The target is the transcriptional repressor SdpR.

Target sequence: MATLTKDYGKYALLMKALGDETRAKIFDMLSEGEKCACNILEEFNITQPTLSYHMKILCESGLVNSRRDGVWTKYSINKESLDTIKIFFDDINMRFGK

Starting antibody Fv, numbered sequentially along each chain: VH: QVQLKESGPGLVAPSQSLSITCTVSGFFYRPIDVNWVRQPPGKGLEWLGMIGRFGKKYYNSALKSRLSISKDNSKSQVFLKMNSLHTDDTARYYCARKENSALKYWGQGTTLTVSS VL: DIQMTQSPASLSASVGETVTITCRASGNVGNLVAWYQQKQGKSPQLLVYYASRLADGVPSRFSGSGSGTQYSLKINSLQPEDFGSYYCQHYYSGVYTFGGGTKLEIK

Computed backbone of the complex, before any changes:
Amino acid sequence: MATLTKDYGKYALLMKALGDETRAKIFDMLSEGEKCACNILEEFNITQPTLSYHMKILCESGLVNSRRDGVWTKYSINKESLDTIKIFFDDINMRFGK
Amino acid sequence: QVQLKESGPGLVAPSQSLSITCTVSGFFYRPIDVNWVRQPPGKGLEWLGMIGRFGKKYYNSALKSRLSISKDNSKSQVFLKMNSLHTDDTARYYCARKENSALKYWGQGTTLTVSS
Amino acid sequence: DIQMTQSPASLSASVGETVTITCRASGNVGNLVAWYQQKQGKSPQLLVYYASRLADGVPSRFSGSGSGTQYSLKINSLQPEDFGSYYCQHYYSGVYTFGGGTKLEIK
């Protein structure tokens, strides 16, 4: 098997972004499709600034895309980044199970 | 095929407490969220409250002092408790699940009659 | 607290007609408005969300519109199965508020 060049810095960044209970829950919510900050905030006992902090981490990691829609910011999963984490774990699992 | 089913006591005396259970089926691995809505005979819909997928609760401000919503994710059940019942609380009680800020999935409802 | 004033309270129409039901919110609360149909003895069914988006399986003769404080549900070319009650509903910050309802009866 040809050895792929791995970006452990990118893997670590993506995993750190999900390494928080609130951010894991937010990411799971986005599996249902694009959501505004208001839809996300209604599920948590946190302030708007605290939500913005979490979304900044998710967006800067590349796991979540944001776009402005009028006065609302909307968020969605970045499929490519999600696939990166999945492929990393799938590769480990394949080699480990041999 | 999300399905919701309400179950409750049917008939309760005034001043007593109500407990209604909403059982959610057809999609199990996600945390459940439920809204409660009631409809008195021949009248319109009244939203009572909700519990979000992660436990945050919202209540109709007019009824907040008498309402309590809780859930058990492991059993896929949500519970509505209402204290100090009046005859005006006679209604059909629905549980419903939101999607896109609207109530997409509805149970068939269960009737509560409050009468001495 | 947002109030939703729905009108008319009742409406008679014939099959094939076009009808419009309106809701006015007591304040400008955005486009988080839904419309529901309820047939006698049945649970409500979602027709429209986000003011203008049709729910899955809803016929294209239904349409929602509006902005600010004024919202409408239009039913083109009424069919026999369209008679029943209709409710608007506003969502704001975890709280839902229903309009008073409109009973649509066959003429």

All structures and binding effects here are computed, and none is measured.

## Four swaps across both chains

What would you expect VH G52->N / VL Y50->N / VL Y91->R / VL G94->Y to do to binding? Probably weaken it greatly. VL Y91 originally packs and hydrogen-bonds against the target's E42, while the other three only graze the target. The mutant has no reliable pose, and no single swap can be blamed.

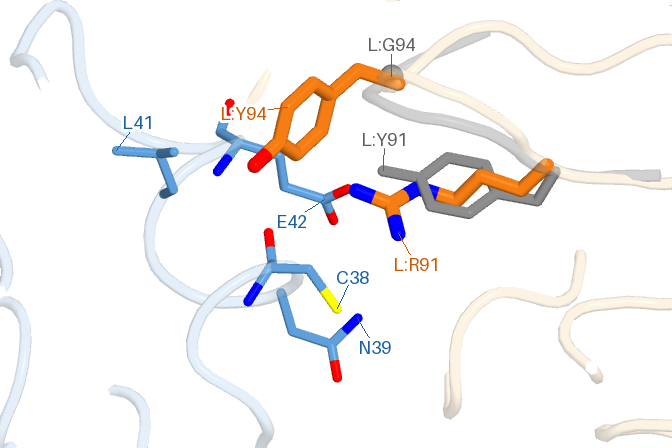
VL G94->Y / Y91->R on the earlier pose near target C38, N39, L41 and E42, with old side chains gray, new ones orange and the target blue. Here and below, any dashes link polar atoms that lie close in one sampled model; a bond that most other predictions lack is treated as absent in the text.

## Histidine in CDR-L3

Is binding lost with VL G94->H? No, it is predicted to hold. Histidine, like glycine, only brushes the target's E42. The pose shifts, with VL Y96 replacing VL Y91 as a hydrogen-bond partner of E42, which may explain the tie.

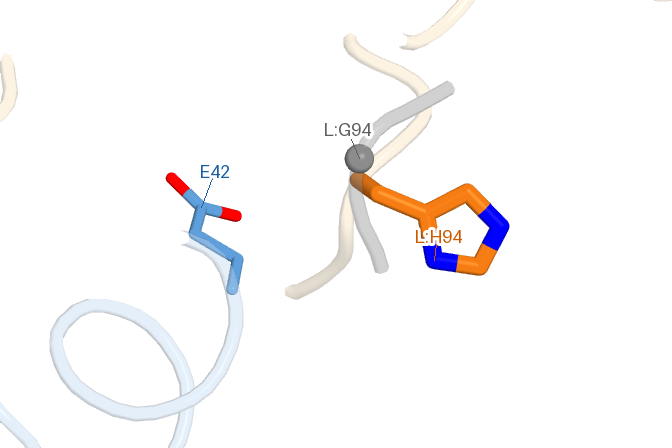
VL G94->H beside target E42.

## Rearranging charges

Is VH G52->R / VL Y50->F / VL Y91->D a downgrade from the running best? Yes, a predicted downgrade. The arginine forms salt bridges with the target's E42 and E43, but VH R53 and K98 lose contacts with E43, and VL 91 lets go of E42. The new bridges may simply compete with existing ones.

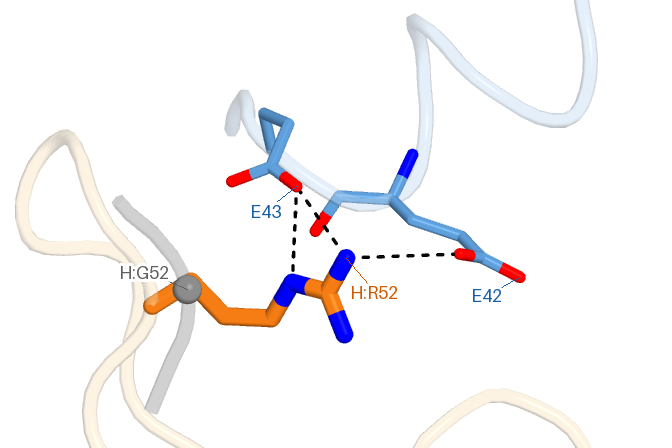
VH G52->R beside target E42 and E43.

## The ring in CDR-H2

What should VH F54->L do to binding? Probably weaken it severely. The phenylalanine packs against the target's K25, M29, E43 and F44, and with leucine no convincing pose emerges. This patch seems to need a broad, flat ring, beyond mere hydrophobicity.

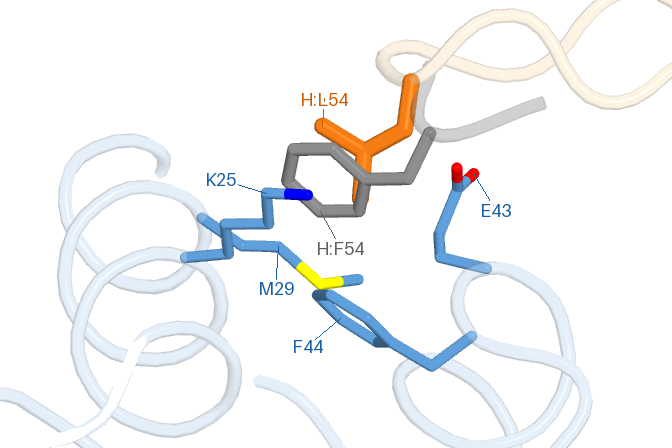
VH F54->L among target K25, M29, E43 and F44.

## Further along CDR-H2

Do we lose binding with VH K56->V / VH Y58->H / VL S93->N? No, the model predicts a gain, making this the running best. Valine keeps the lysine's packing on the target's E43 and F44, and VL L32 now meets target C38. Yet both VH positions lose hydrogen bonds to the target's backbone, and VL 93 makes no stable contact, so the gain is not clearly explained.

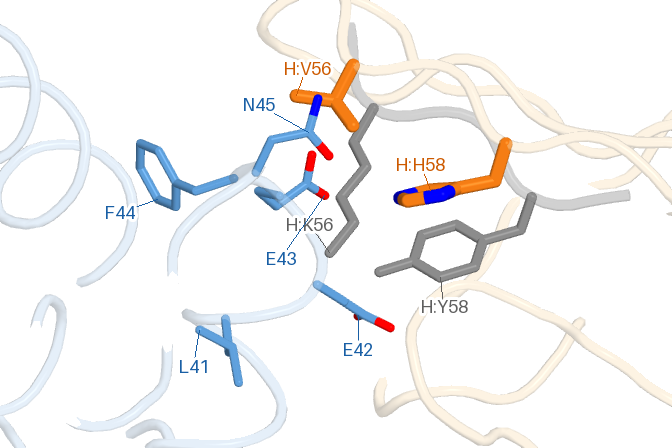
VH K56->V / Y58->H along target L41 through N45.

## A hydroxyl and two trims

Should we count VH V56->T / VL L32->G / VL R53->L as a step down? Yes, by prediction. Threonine adds a hydrogen bond to the backbone of the target's E43, and VL 53 no longer puts a positive charge near target K74. Both sound helpful, so the packing on target C38 lost with glycine is a plausible, unproven culprit.

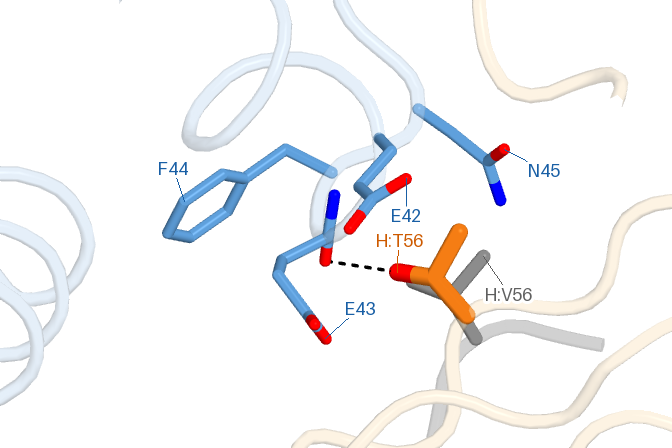
VH V56->T near target E42, E43, F44 and N45.

## A methyl group in CDR-H3

How would you expect VH S101->T to affect binding? Probably very little. Serine's hydrogen bonds to the target's N39 and E42 disappear, but VH N100 and H58 form new ones to those residues, perhaps compensating. The running best keeps serine.

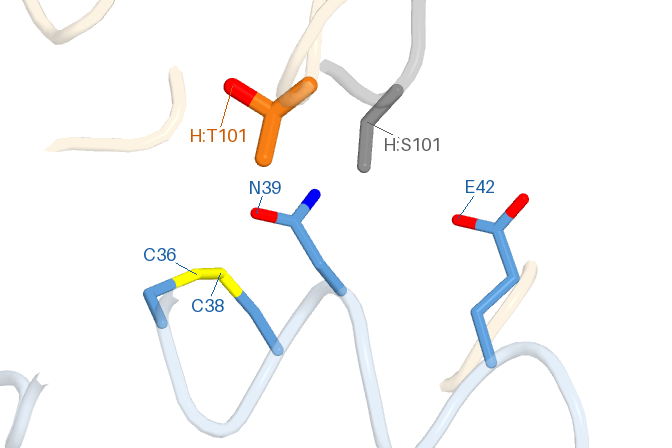
VH S101->T near target C36, C38, N39 and E42.

## The arginine in CDR-H2

Is binding lost with VH R53->L? Yes, predicted binding falls sharply. Leucine retains the packing on the target's M29 and E43 and the backbone hydrogen bond to E43, but cannot form salt bridges with E32 and E43. Charge therefore seems central here.

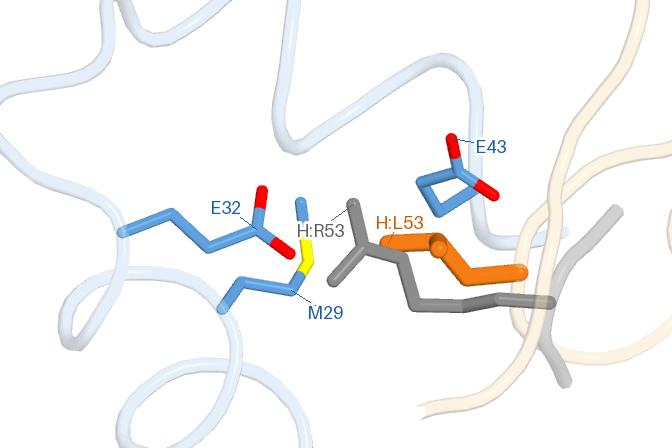
VH R53->L among target M29, E32 and E43.

## The lysine in CDR-H3

Is VH K98->V a downgrade? Yes, in the model. Lysine pairs with the target's E42 and E43, whereas the short, neutral valine hardly reaches E42. VH D33 also ends up near E43, where the two acids may repel.

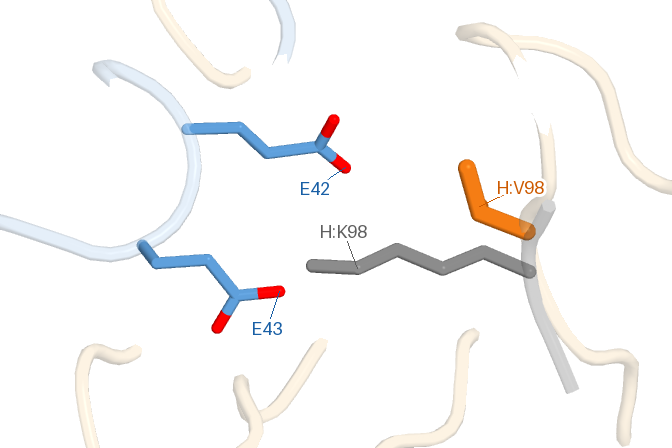
VH K98->V beside target E42 and E43.

## A side chain for CDR-L1

What do you expect VL G30->L to do to binding? Probably strengthen it, and this becomes the running best. Glycine made no lasting contact, while leucine packs on the target's V71 and W72 and hydrogen-bonds to W72 through its backbone. Covering this hydrophobic patch likely accounts for the gain.

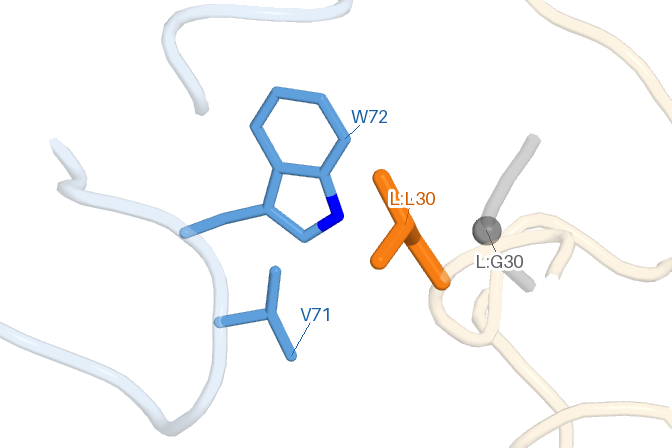
VL G30->L beside target V71 and W72.

## Both third loops

Does binding suffer with VH N100->D / VH S101->T / VL N93->Q / VL Y96->R? No, it is predicted to stay level. The arginine gains a salt bridge to the target's E42, and the aspartate hydrogen-bonds to N39. However, VH 101 loses its hydrogen bonds and VL 93 leaves target L41, so gains and losses may cancel.

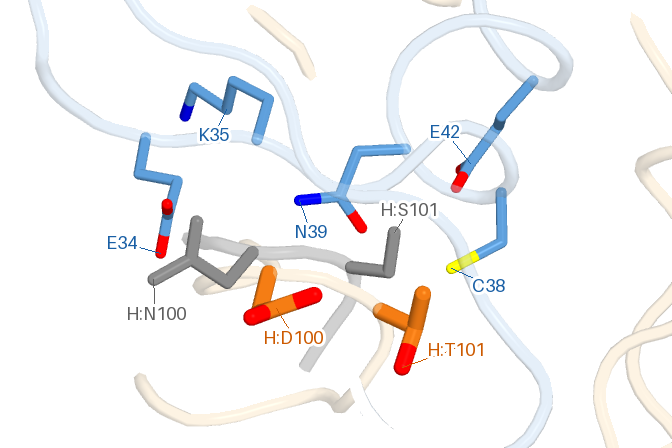
VH S101->T / N100->D near target E34, K35, C38, N39 and E42.

## Redistributing bulk

Would you call VH G52->A / VH K98->Y / VH S101->R / VL L32->A a downgrade? Yes, a large predicted one, with no dependable pose. It removes the lysine that pairs with the target's E42 and E43 and shortens the leucine lying on C38 and W72. Arginine might also crowd target N39, but these effects cannot be separated.

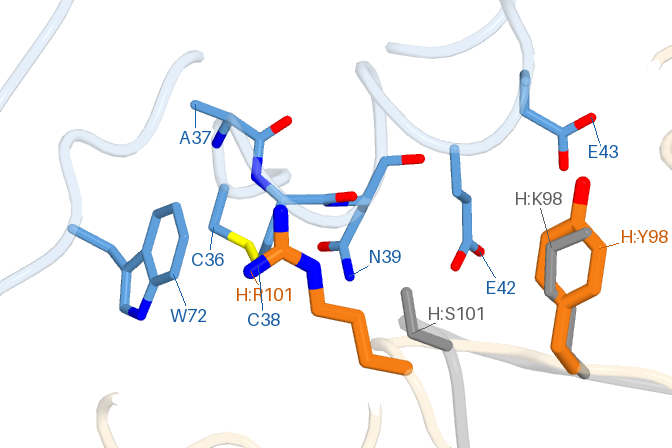
VH S101->R / K98->Y on the earlier pose, near target C36 through N39, E42, E43 and W72.

## A charge in CDR-L1

What should VL L32->R do to binding? Probably weaken it. Arginine still packs on the target's C38 and W72, but VL L30 loses its hydrogen bond to W72 and two VH packing contacts go. A long, charged side chain seems to suit this nonpolar spot less well.

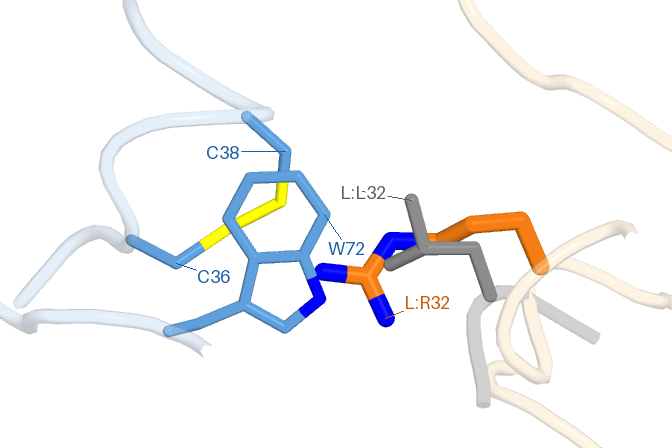
VL L32->R near target C36, C38 and W72.

## A ring in CDR-H1

Is binding lost with VH R30->Y? Yes, it is predicted to decline. A salt bridge with the target's E32 becomes simple packing, suggesting that this acid prefers a positive neighbor.

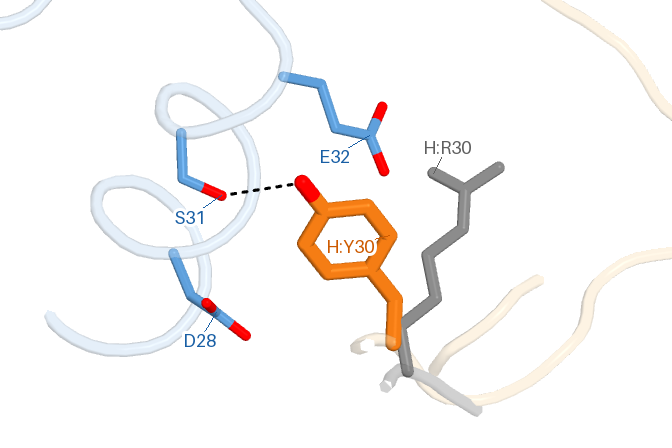
VH R30->Y near target D28, S31 and E32.

## Swaps in four loops

Is VH R30->K / VH R53->Y / VH S101->W / VL L30->I a step down? Yes, a steep predicted one, without a trustworthy pose. Lysine and isoleucine are conservative replacements, but tyrosine cannot keep the salt bridge to the target's E32, and tryptophan is far larger than the serine beside N39. The earlier VH R53->L result makes the lost charge a suspect.

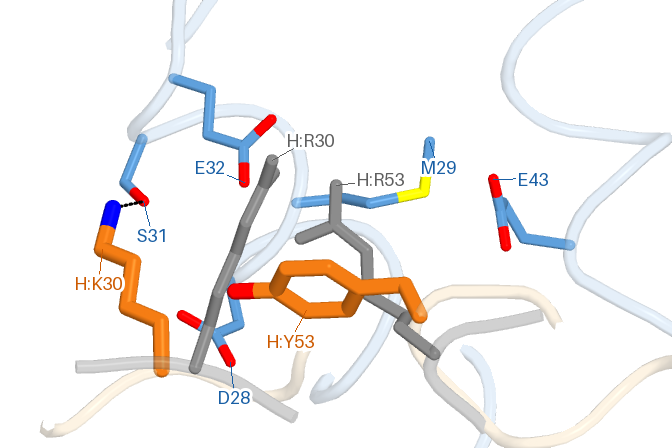
VH R53->Y / R30->K near target D28, M29, S31, E32 and E43.

## Two asparagines and an isoleucine

What would you expect of VH G52->N / VL L32->I / VL Y92->N? Probably much weaker binding, and the model cannot settle on a pose. VL L32 and Y92 both pack on the target's W72, and also on C38 and L41 respectively. Disturbing that cluster could be costly, as could filling the space at VH G52 beside target E43.

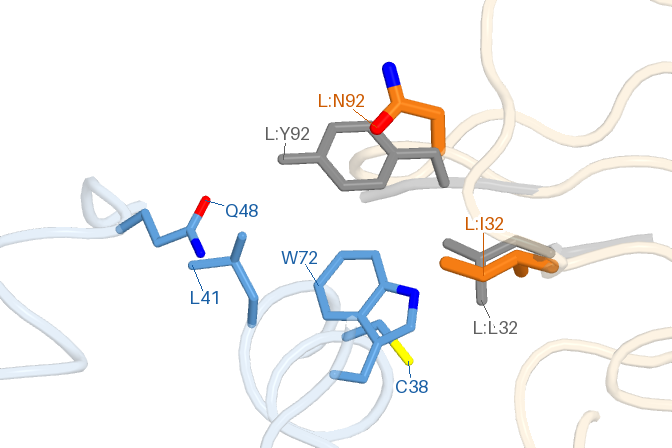
VL Y92->N / L32->I on the earlier pose, near target C38, L41, Q48 and W72.

## Across the VH loops

Do we lose binding with VH Y29->R / VH K57->A / VH N100->D / VH S101->T? No, we are predicted to gain, giving a new running best. The aspartate keeps its backbone hydrogen bond to the target's N39 and adds a salt bridge to K74. VH 29 and 57 make no stable target contact, and threonine again drops serine's hydrogen bonds. The bridge may help, but the same CDR-H3 pair appeared in an earlier tie, so credit stays with the group.

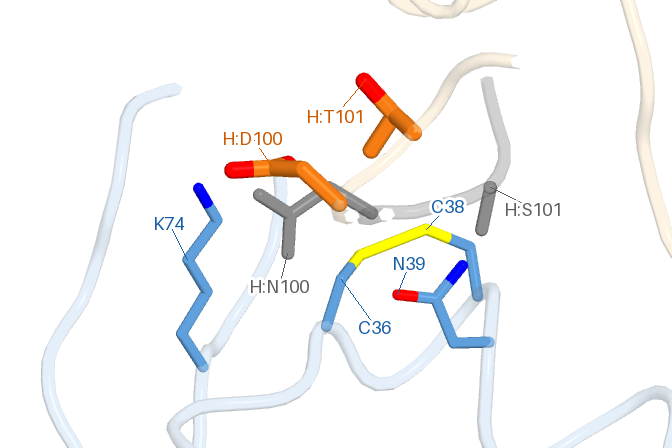
VH S101->T / N100->D near target C36, C38, N39 and K74, with the old binder laid onto the new pose.

## Proline in CDR-L3

Is VL G94->P a downgrade? Yes, a predicted one. A glancing contact with the target's E42 vanishes, along with salt bridges from VH R97 to target E32 and VH D100 to target K74, although VH R30 regains its own to E32. Since histidine was tolerated here, proline's backbone constraint may be responsible.

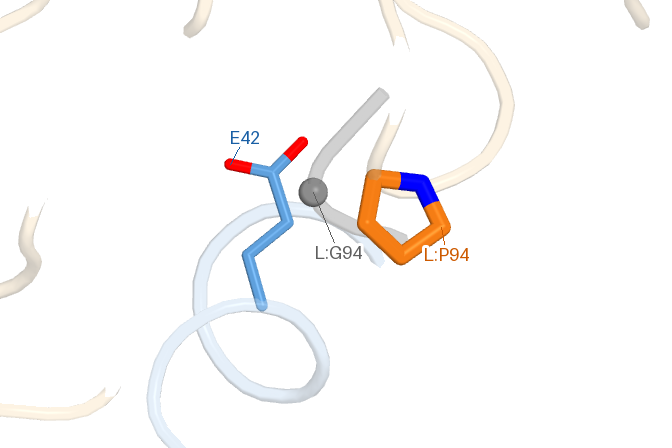
VL G94->P beside target E42.

## What this target wants

The best design overall carries VH Y29->R / K56->V / K57->A / Y58->H / N100->D / S101->T and VL G30->L / S93->N, and is predicted to bind far better than the start.

Final sequence: VH: QVQLKESGPGLVAPSQSLSITCTVSGFFRRPIDVNWVRQPPGKGLEWLGMIGRFGVAHYNSALKSRLSISKDNSKSQVFLKMNSLHTDDTARYYCARKEDTALKYWGQGTTLTVSS VL: DIQMTQSPASLSASVGETVTITCRASGNVLNLVAWYQQKQGKSPQLLVYYASRLADGVPSRFSGSGSGTQYSLKINSLQPEDFGSYYCQHYYNGVYTFGGGTKLEIK

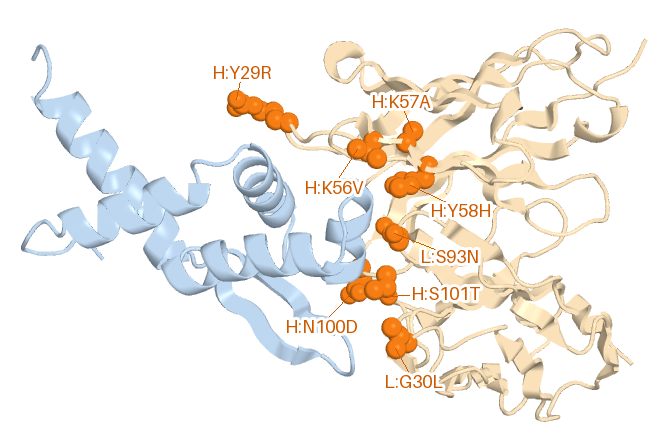
The final complex, with the target pale blue, the binder pale orange and changed side chains as orange spheres.

The predictions favor positive side chains facing the target's E32, E42 and E43, especially VH R53 and K98. They also prefer arginine to tyrosine at VH 30, although its salt bridge is absent from the final design, where VH R53 and R97 pair with E32. An acid at VH 100 can reach target K74, though its benefit is not isolated.

They also favor covering two hydrophobic patches. The aromatic VH F54 lies on the target's M29 and F44, while leucines at VL 30 and 32, with VL Y92, surround target W72.

They argue against neutralizing VH 53 or 98, replacing the VH 54 ring with leucine, or placing arginine at VL 32 or proline at VL 94. Keeping VH G52 also looks prudent: every mutant that changes it fares worse, though always alongside other swaps.